The target is small ribosomal subunit protein bS6c.

Target sequence: MFLNTYEIVYILRPNTTEKVNLEIVSEYKNLIKKNGGYDICVQHRGRRHLSYNIKQYYDAIYVQMTFKGNGQMIGMIEKSMKFNEYIIRYLTTRQDKVIEPTITV

Starting antibody Fv, numbered sequentially along each chain: VH: EVQLVESGGDLVKPGGSLKLSCAASRFEFIYFRMSWVRQTPDKRLEWVATILFSSSTTYYPDSVKGRFTISRDNAKNTLYLQMSSLRSEDTAMYYCARGGRRGLEYWGQGTSVTVSS VL: DVVMTQTPLSLPVSLGDQASISCRSSQSLDEYYYINELHWYLQKPGQSPKVLMYKISNRASGVSDRFSGSGSGTDFTLKISRVEAEDLGVYFCSQRREHPYTFGAGTKLELK

The two are predicted to dock like this:
Amino acid sequence: MFLNTYEIVYILRPNTTEKVNLEIVSEYKNLIKKNGGYDICVQHRGRRHLSYNIKQYYDAIYVQMTFKGNGQMIGMIEKSMKFNEYIIRYLTTRQDKVIEPTITV
Amino acid sequence: EVQLVESGGDLVKPGGSLKLSCAASRFEFIYFRMSWVRQTPDKRLEWVATILFSSSTTYYPDSVKGRFTISRDNAKNTLYLQMSSLRSEDTAMYYCARGGRRGLEYWGQGTSVTVSS
Amino acid sequence: DVVMTQTPLSLPVSLGDQASISCRSSQSLDEYYYINELHWYLQKPGQSPKVLMYKISNRASGVSDRFSGSGSGTDFTLKISRVEAEDLGVYFCSQRREHPYTFGAGTKLELK
Repeated sequence: MFLNTYEIVYILRPNTTEKVNLEIVSEYKNLIKKNGGYDICVQHRGRRHLSYNIKQYYDAIYVQMTFKGNGQMIGMIEKSMKFNEYIIRYLTTRQDKVIEPTITV
Repeated sequence: EVQLVESGGDLVKPGGSLKLSCAASRFEFIYFRMSWVRQTPDKRLEWVATILFSSSTTYYPDSVKGRFTISRDNAKNTLYLQMSSLRSEDTAMYYCARGGRRGLEYWGQGTSVTVSS
Repeated sequence: DVVMTQTPLSLPVSLGDQASISCRSSQSLDEYYYINELHWYLQKPGQSPKVLMYKISNRASGVSDRFSGSGSGTDFTLKISRVEAEDLGVYFCSQRREHPYTFGAGTKLELK
């Protein structure tokens, strides 16, 4: 059974406290675990000023998450992020057959 | 169209307990955070609880924290509110609401809770 | 907590009037480079609340273009250009910038 390494970079509303950030991240980690994903690595990249506004925000809080999973898990995570008012933007990349986890810009 | 139907409201004595249910249909329940909002007899709205997708993260205002527990059963598409140590000020119409990027876009019809001796 | 203060609490009108409802927050809702989580709900008699306006100025699905929302910082306004009978009810503003989420006390739009 083959699983791939995925990276999701997502950004949170700038008014999100550190506590709320951790809780949101924990919810997505739990979603991955519940569906059989593993090797979950989270890096909190901190608050960054955006070079242009996104949904009328000029600052955002960046989170990078890598894990072993499949396309079905990615679909579920992305659909959840689509409806999550705290997620400004998300981008998923697949790291094909590469030693994981990797951090991409 | 999204459908939310609350049930379980009743007359209870102070100090009593009650469990409310909200049956959700016509949307993919598992992808949405869900909330309870109550309307007191003076018609004021008060947010009561929110639960995230995995059922492990919950939020409450101080007025109900420690007394109320929000939970969900994603397999049954059902949201719950377990209320305990009920007080007369908990008397309200309790609404189930679905959160999203457009606010609380969908509300149920409500279930009435009365706390009285 | 962010306190939402609505004025007036009661707004008697005649049909065809312009109506204006004010909502003021105790803290700026755009302190972090403009966060627009200010929403309006309408509760018609005998019904549950329904989203009317979201993110200050966006009309929910099926809402007449007679409704407009504006504001920033701590001051927000809902306007109805020409009141119709179906507009009667209680209007609530709400903030979702931070927990606890809070509502204004409501403005009852009613016939004179």

Every structure and binding effect here was computed rather than measured.

The first step was heavy S54A, at a serine that hydrogen-bonded to target E27 through both backbone and side chain. Predicted binding came out about level with the starting design, which was retained. Alanine rested against target E27 and made backbone hydrogen bonds to it and target K34, perhaps offsetting the lost hydroxyl.

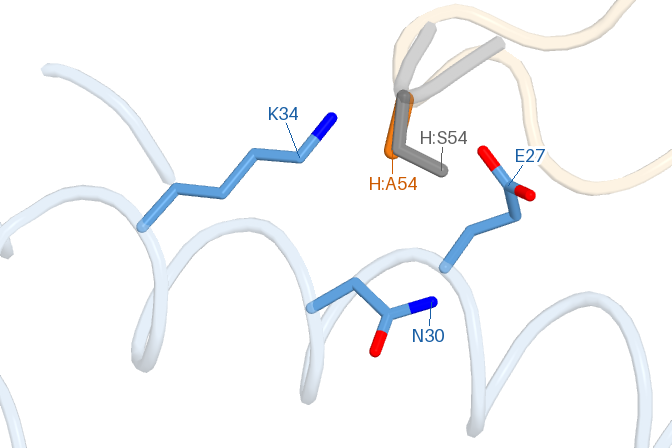
Heavy S54A, with the old side chain in gray, the new one in orange, and target E27, N30 and K34 in blue. Throughout, dashed lines are the polar contacts of just the one model drawn; the discussion ignores those that don't recur across predictions.

Heavy S56V replaced another serine hydrogen-bonded to target E27. The modelled hold on the target was stronger, making this the best design so far. Valine only grazed target E27 and N30, which hardly explains the gain. Elsewhere, heavy R101 settled against target E85 and light I35 against target R13, so the benefit may have been indirect.

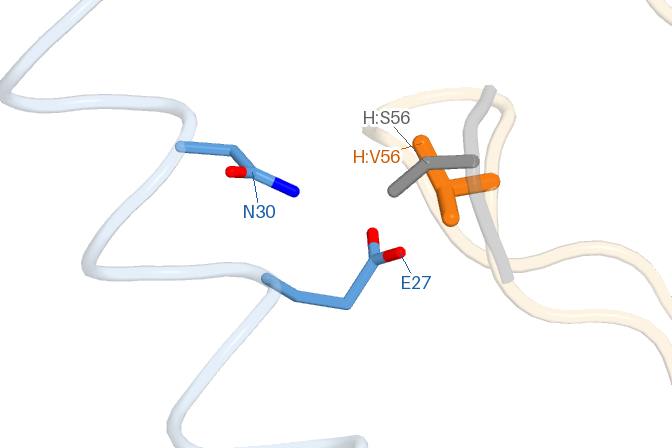
Heavy S56V beside target E27 and N30.

Next came heavy Y31I with light I35F. The tyrosine had rested on target M76, K79 and S80, and the isoleucine on target R13 and I88. Once both were introduced, the predicted interaction strengthened, and both were kept. Heavy I31 retained target K79 and S80, light F35 kept the same partners, and heavy S54 gained a hydrogen bond to target N30. Better nonpolar fit is plausible, but neither mutation was tested alone.

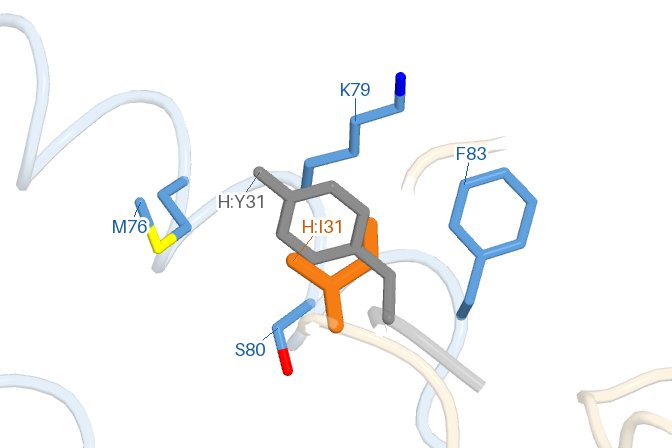
Heavy Y31I with target M76, K79, S80 and F83.

Heavy E28D and heavy F32M changed a salt-bridge partner of target K79 and a ring lying against target F83. The pair undermined the computed interaction and was dropped. Both contacts survived, leaving the loss without a clear explanation, though flexible methionine may suit target F83 less well than another aromatic ring.

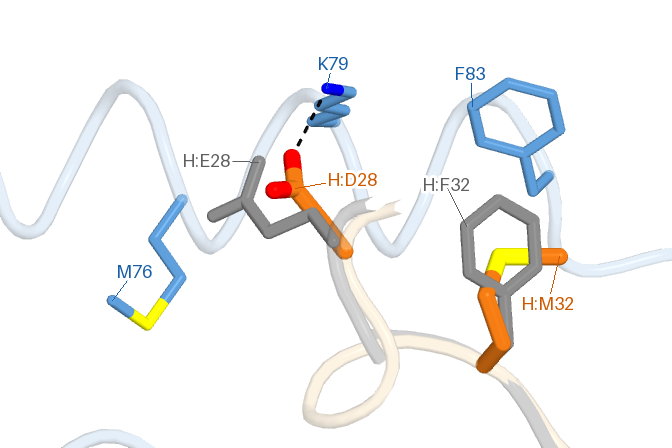
Heavy E28D and F32M near target M76, K79 and F83.

Heavy L52K was paired with light E31R. The leucine had leaned on target E27, while the glutamate formed a salt bridge with target R13 and touched target N15. The result was a large loss in predicted binding against the best design so far, and neither was kept. The complex could not be modelled reliably, so the new contacts are unknown. Arginine could have repelled target R13, and lysine may have been costly to bury.

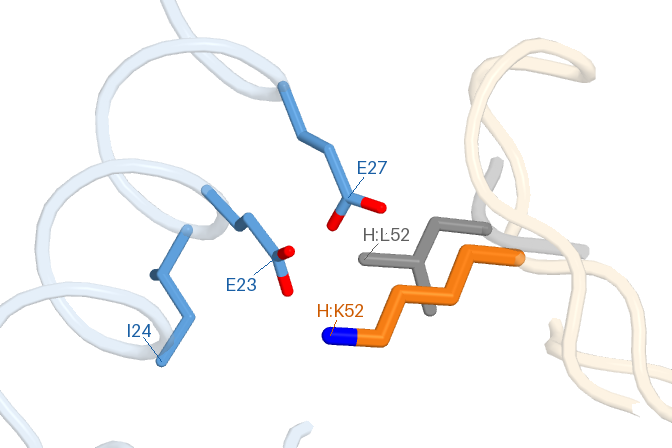
Heavy L52K with target E23, I24 and E27.

Light Y32F and light F35Y altered rings that contacted target P14 and Y58, and target R13 and I88, respectively. This variant's predicted hold was essentially unchanged, and it was set aside. Light F32 lost target Y58, while light Y35 gave up target I88 but hydrogen-bonded to the backbone of target E85. The gains and losses may have cancelled.

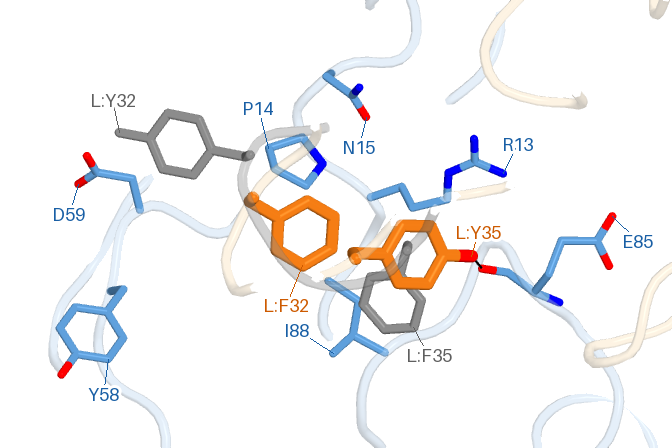
Light Y32F and F35Y among target R13, P14, Y58, E85 and I88.

The following step combined heavy I30Q and heavy L52F. The isoleucine had only brushed target M76, and the leucine lay against target E27. With these in place, the modelled interaction strengthened, and both were carried forward. Heavy F52 reached target I24 and Y86 as well as E27, while heavy Q30 merely skimmed target L31, N35 and M76. Neighbouring heavy I31 gained contact with target M76 and a backbone hydrogen bond to target S80. The larger ring probably filled a nonpolar patch, but the credit belongs to the pair.

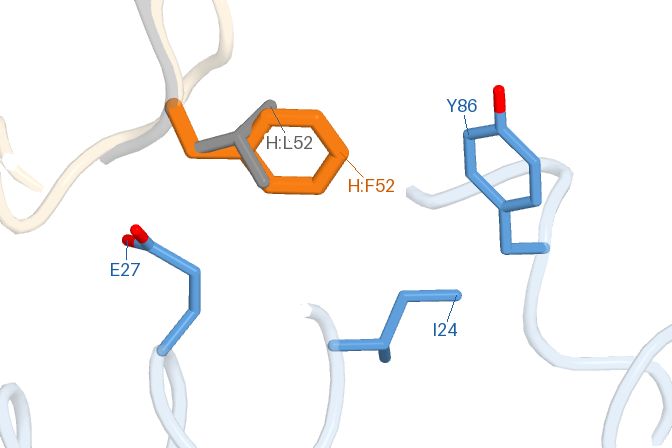
Heavy L52F with target I24, E27 and Y86.

Heavy S54G went in with light H99F. The serine had hydrogen-bonded to target E27, N30 and K34, and the histidine lightly touched target Y86. The mutations left predicted binding largely undisturbed and were not adopted. Glycine made backbone hydrogen bonds to target E27 and N30, and light F99 remained peripheral. A new bond from heavy Q30 to target N35 may have helped balance losses that included the heavy E28 salt bridge.

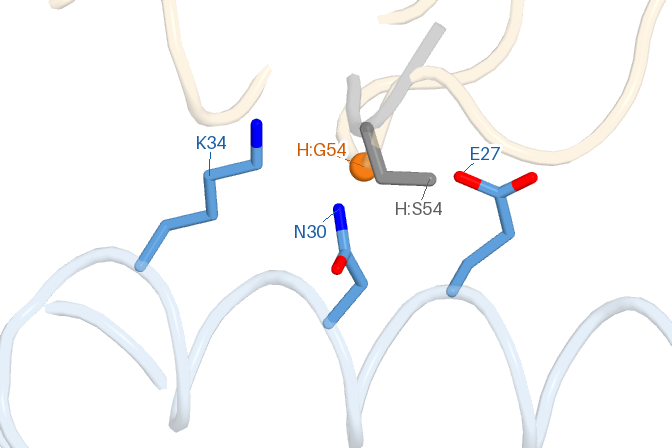
Heavy S54G near target E27, N30 and K34.

Heavy E28D was then tried alone, shortening the acid paired with target K79. Computed binding was on a par with the best design so far, so glutamate stayed. Aspartate scarcely reached the lysine, suggesting that this salt bridge contributed little. That casts suspicion on heavy F32M in the earlier pair, although the background had since changed.

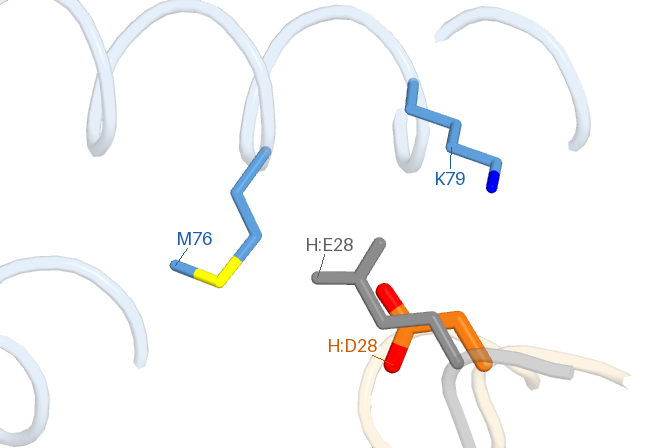
Heavy E28D beside target M76 and K79.

Heavy R101D reversed the charge of a CDR-H3 residue that hydrogen-bonded to the backbone of target M81, K82, N84 and I87 and lay along target K82 through E85. The predicted hold was weaker, and arginine was retained. Aspartate made only glancing contact with target K82 and F83. Arginine can donate hydrogen bonds to several backbone carbonyls at once, and a short carboxylate presumably could not stand in for it.

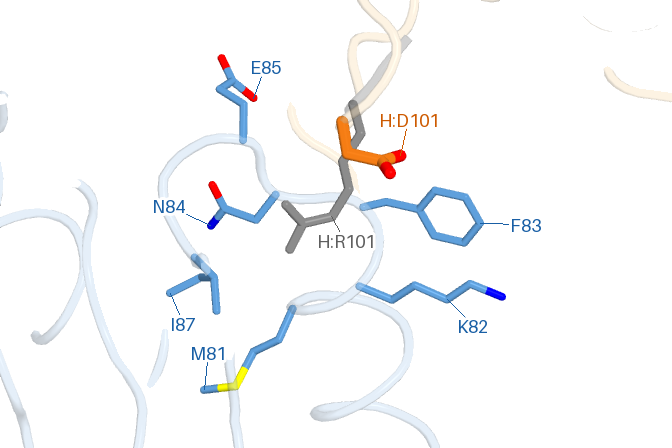
Heavy R101D with target M81 through E85 and I87.

Heavy R101S changed the same arginine, alongside light E98D at a position with no consistent target contact. Once they were introduced, the computed interaction weakened, and both were discarded. Serine hydrogen-bonded to the backbone of target K82 and F83, while light D98 just grazed target N15. The smaller network was a likely cause, though salt bridges to target K79 and R13 also disappeared.

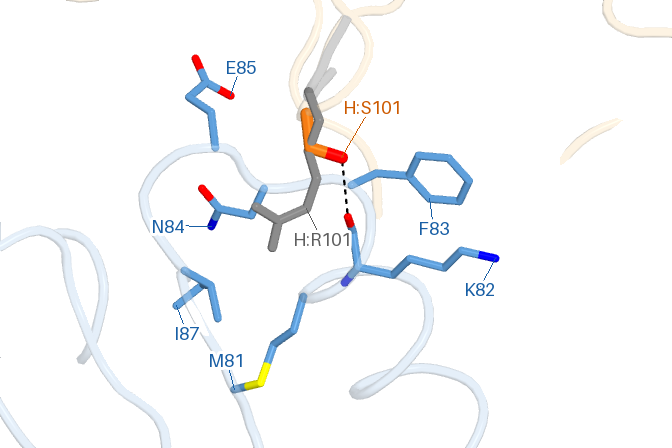
Heavy R101S near target M81 through E85 and I87.

Heavy R101S alone isolated the change at that backbone-binding arginine. It undermined the modelled interaction and was not kept. Serine again bonded to target K82 and F83 but missed target M81, N84 and I87. Since a neutral residue also fell short, the earlier aspartate's problem probably included lost reach and hydrogen bonds.

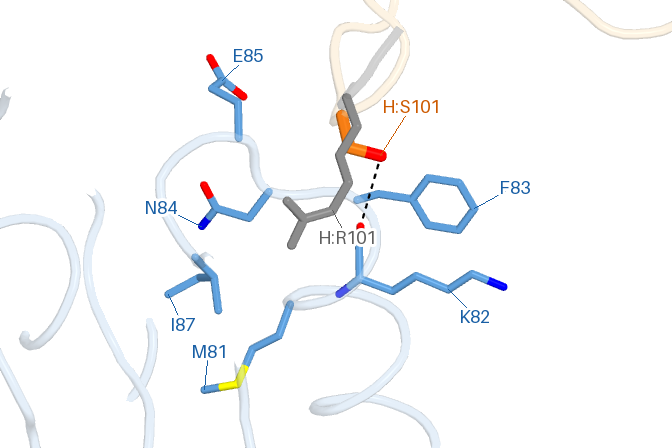
Heavy R101S with target M81, K82, F83, N84, E85 and I87.

Another step joined heavy R101S to light H99F, changing the arginine and the histidine at the edge of target Y86. Predicted binding fell below the best design so far, which stayed in place. Serine's only hydrogen bond to the target was between its own backbone and that of F83, and light Y32 lost target P14 and Y58. Light F99 still hardly met target Y86 and apparently offered no compensation.

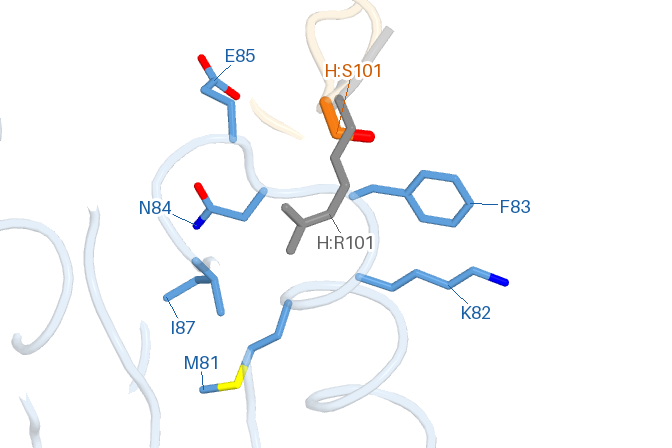
Heavy R101S beside target M81 through E85 and I87.

Heavy S54L and light Y33D replaced the serine bonded to target E27, N30 and K34 and a tyrosine that brushed target Y58. The modelled hold was far weaker, and the pair was rejected. Leucine lay against target N30 and L31 but kept only the backbone bond to target E27, while light D33 faintly touched target Q56. Since alanine and glycine had been tolerated, bulk seems a likelier problem than the missing hydroxyl, but the light mutation could equally have been responsible.

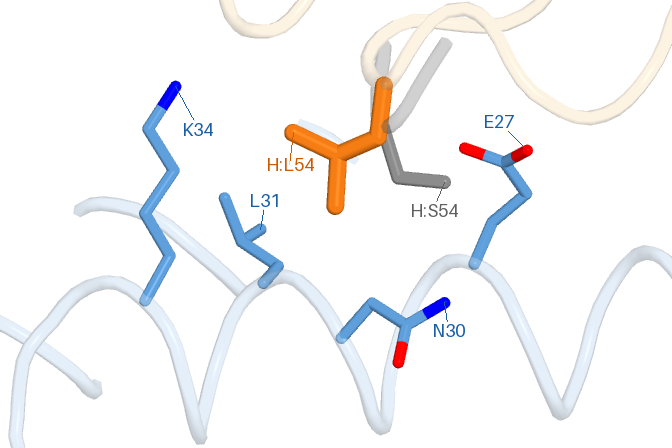
Heavy S54L with target E27, N30, L31 and K34.

Heavy R101S was also combined with light E31D, shortening the glutamate that paired with target R13 and rested on target N15. With both introduced, the predicted interaction weakened sharply, and neither was kept. Serine held on to target F83 alone, while light D31 preserved the salt bridge but lost target N15. The drop exceeded that of heavy R101S alone, suggesting that glutamate's length mattered, at least without the arginine.

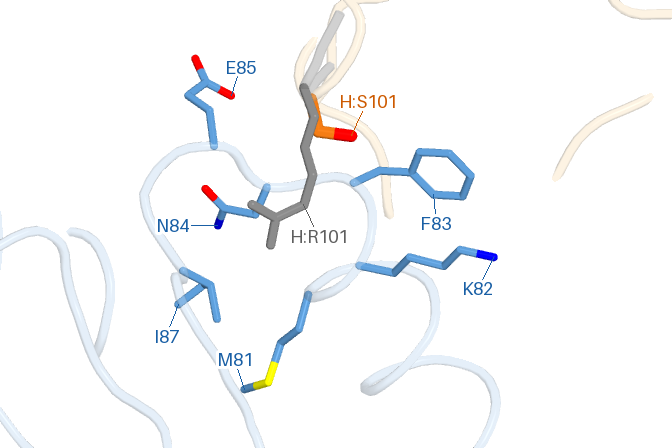
Heavy R101S shown with target M81 through E85 and I87.

The best design overall came from the seventh step and carried heavy I30Q, Y31I, L52F and S56V with light I35F. Its predicted binding was far better than the start's, with moderate confidence in the modelled interface.

Final design: VH: EVQLVESGGDLVKPGGSLKLSCAASRFEFQIFRMSWVRQTPDKRLEWVATIFFSSVTTYYPDSVKGRFTISRDNAKNTLYLQMSSLRSEDTAMYYCARGGRRGLEYWGQGTSVTVSS VL: DVVMTQTPLSLPVSLGDQASISCRSSQSLDEYYYFNELHWYLQKPGQSPKVLMYKISNRASGVSDRFSGSGSGTDFTLKISRVEAEDLGVYFCSQRREHPYTFGAGTKLELK

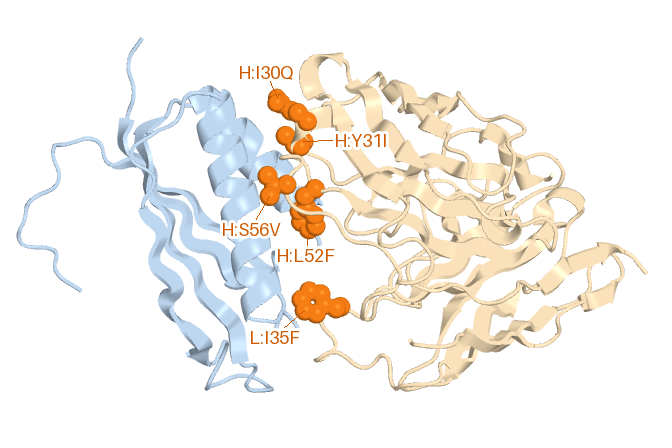
The final complex, with the target in pale blue, the binder in pale orange, and side chains that differ from the start as orange spheres.

The predictions most clearly favor arginine at heavy 101, reaching the backbone of target M81, K82, N84 and I87. They also favor nonpolar packing, although that evidence came from paired mutations: heavy F52 against target I24 and Y86, heavy I31 along target M76 to S80, heavy F32 on target F83, and an aromatic ring at light 35 beside target R13. Near target E27 and N30, they favor valine over serine at heavy 56 and tolerate small residues at heavy 54.

Among the charged positions, glutamate appears preferable at light 31, facing target R13, whereas the heavy E28 salt bridge looks dispensable. Heavy R33 and light R96 both paired with target E85 in the model but were never varied. The predictions argue against short replacements at heavy 101 and, less certainly, against lysine at heavy 52, methionine at heavy 32, bulk at heavy 54, arginine or aspartate at light 31, and aspartate at light 33.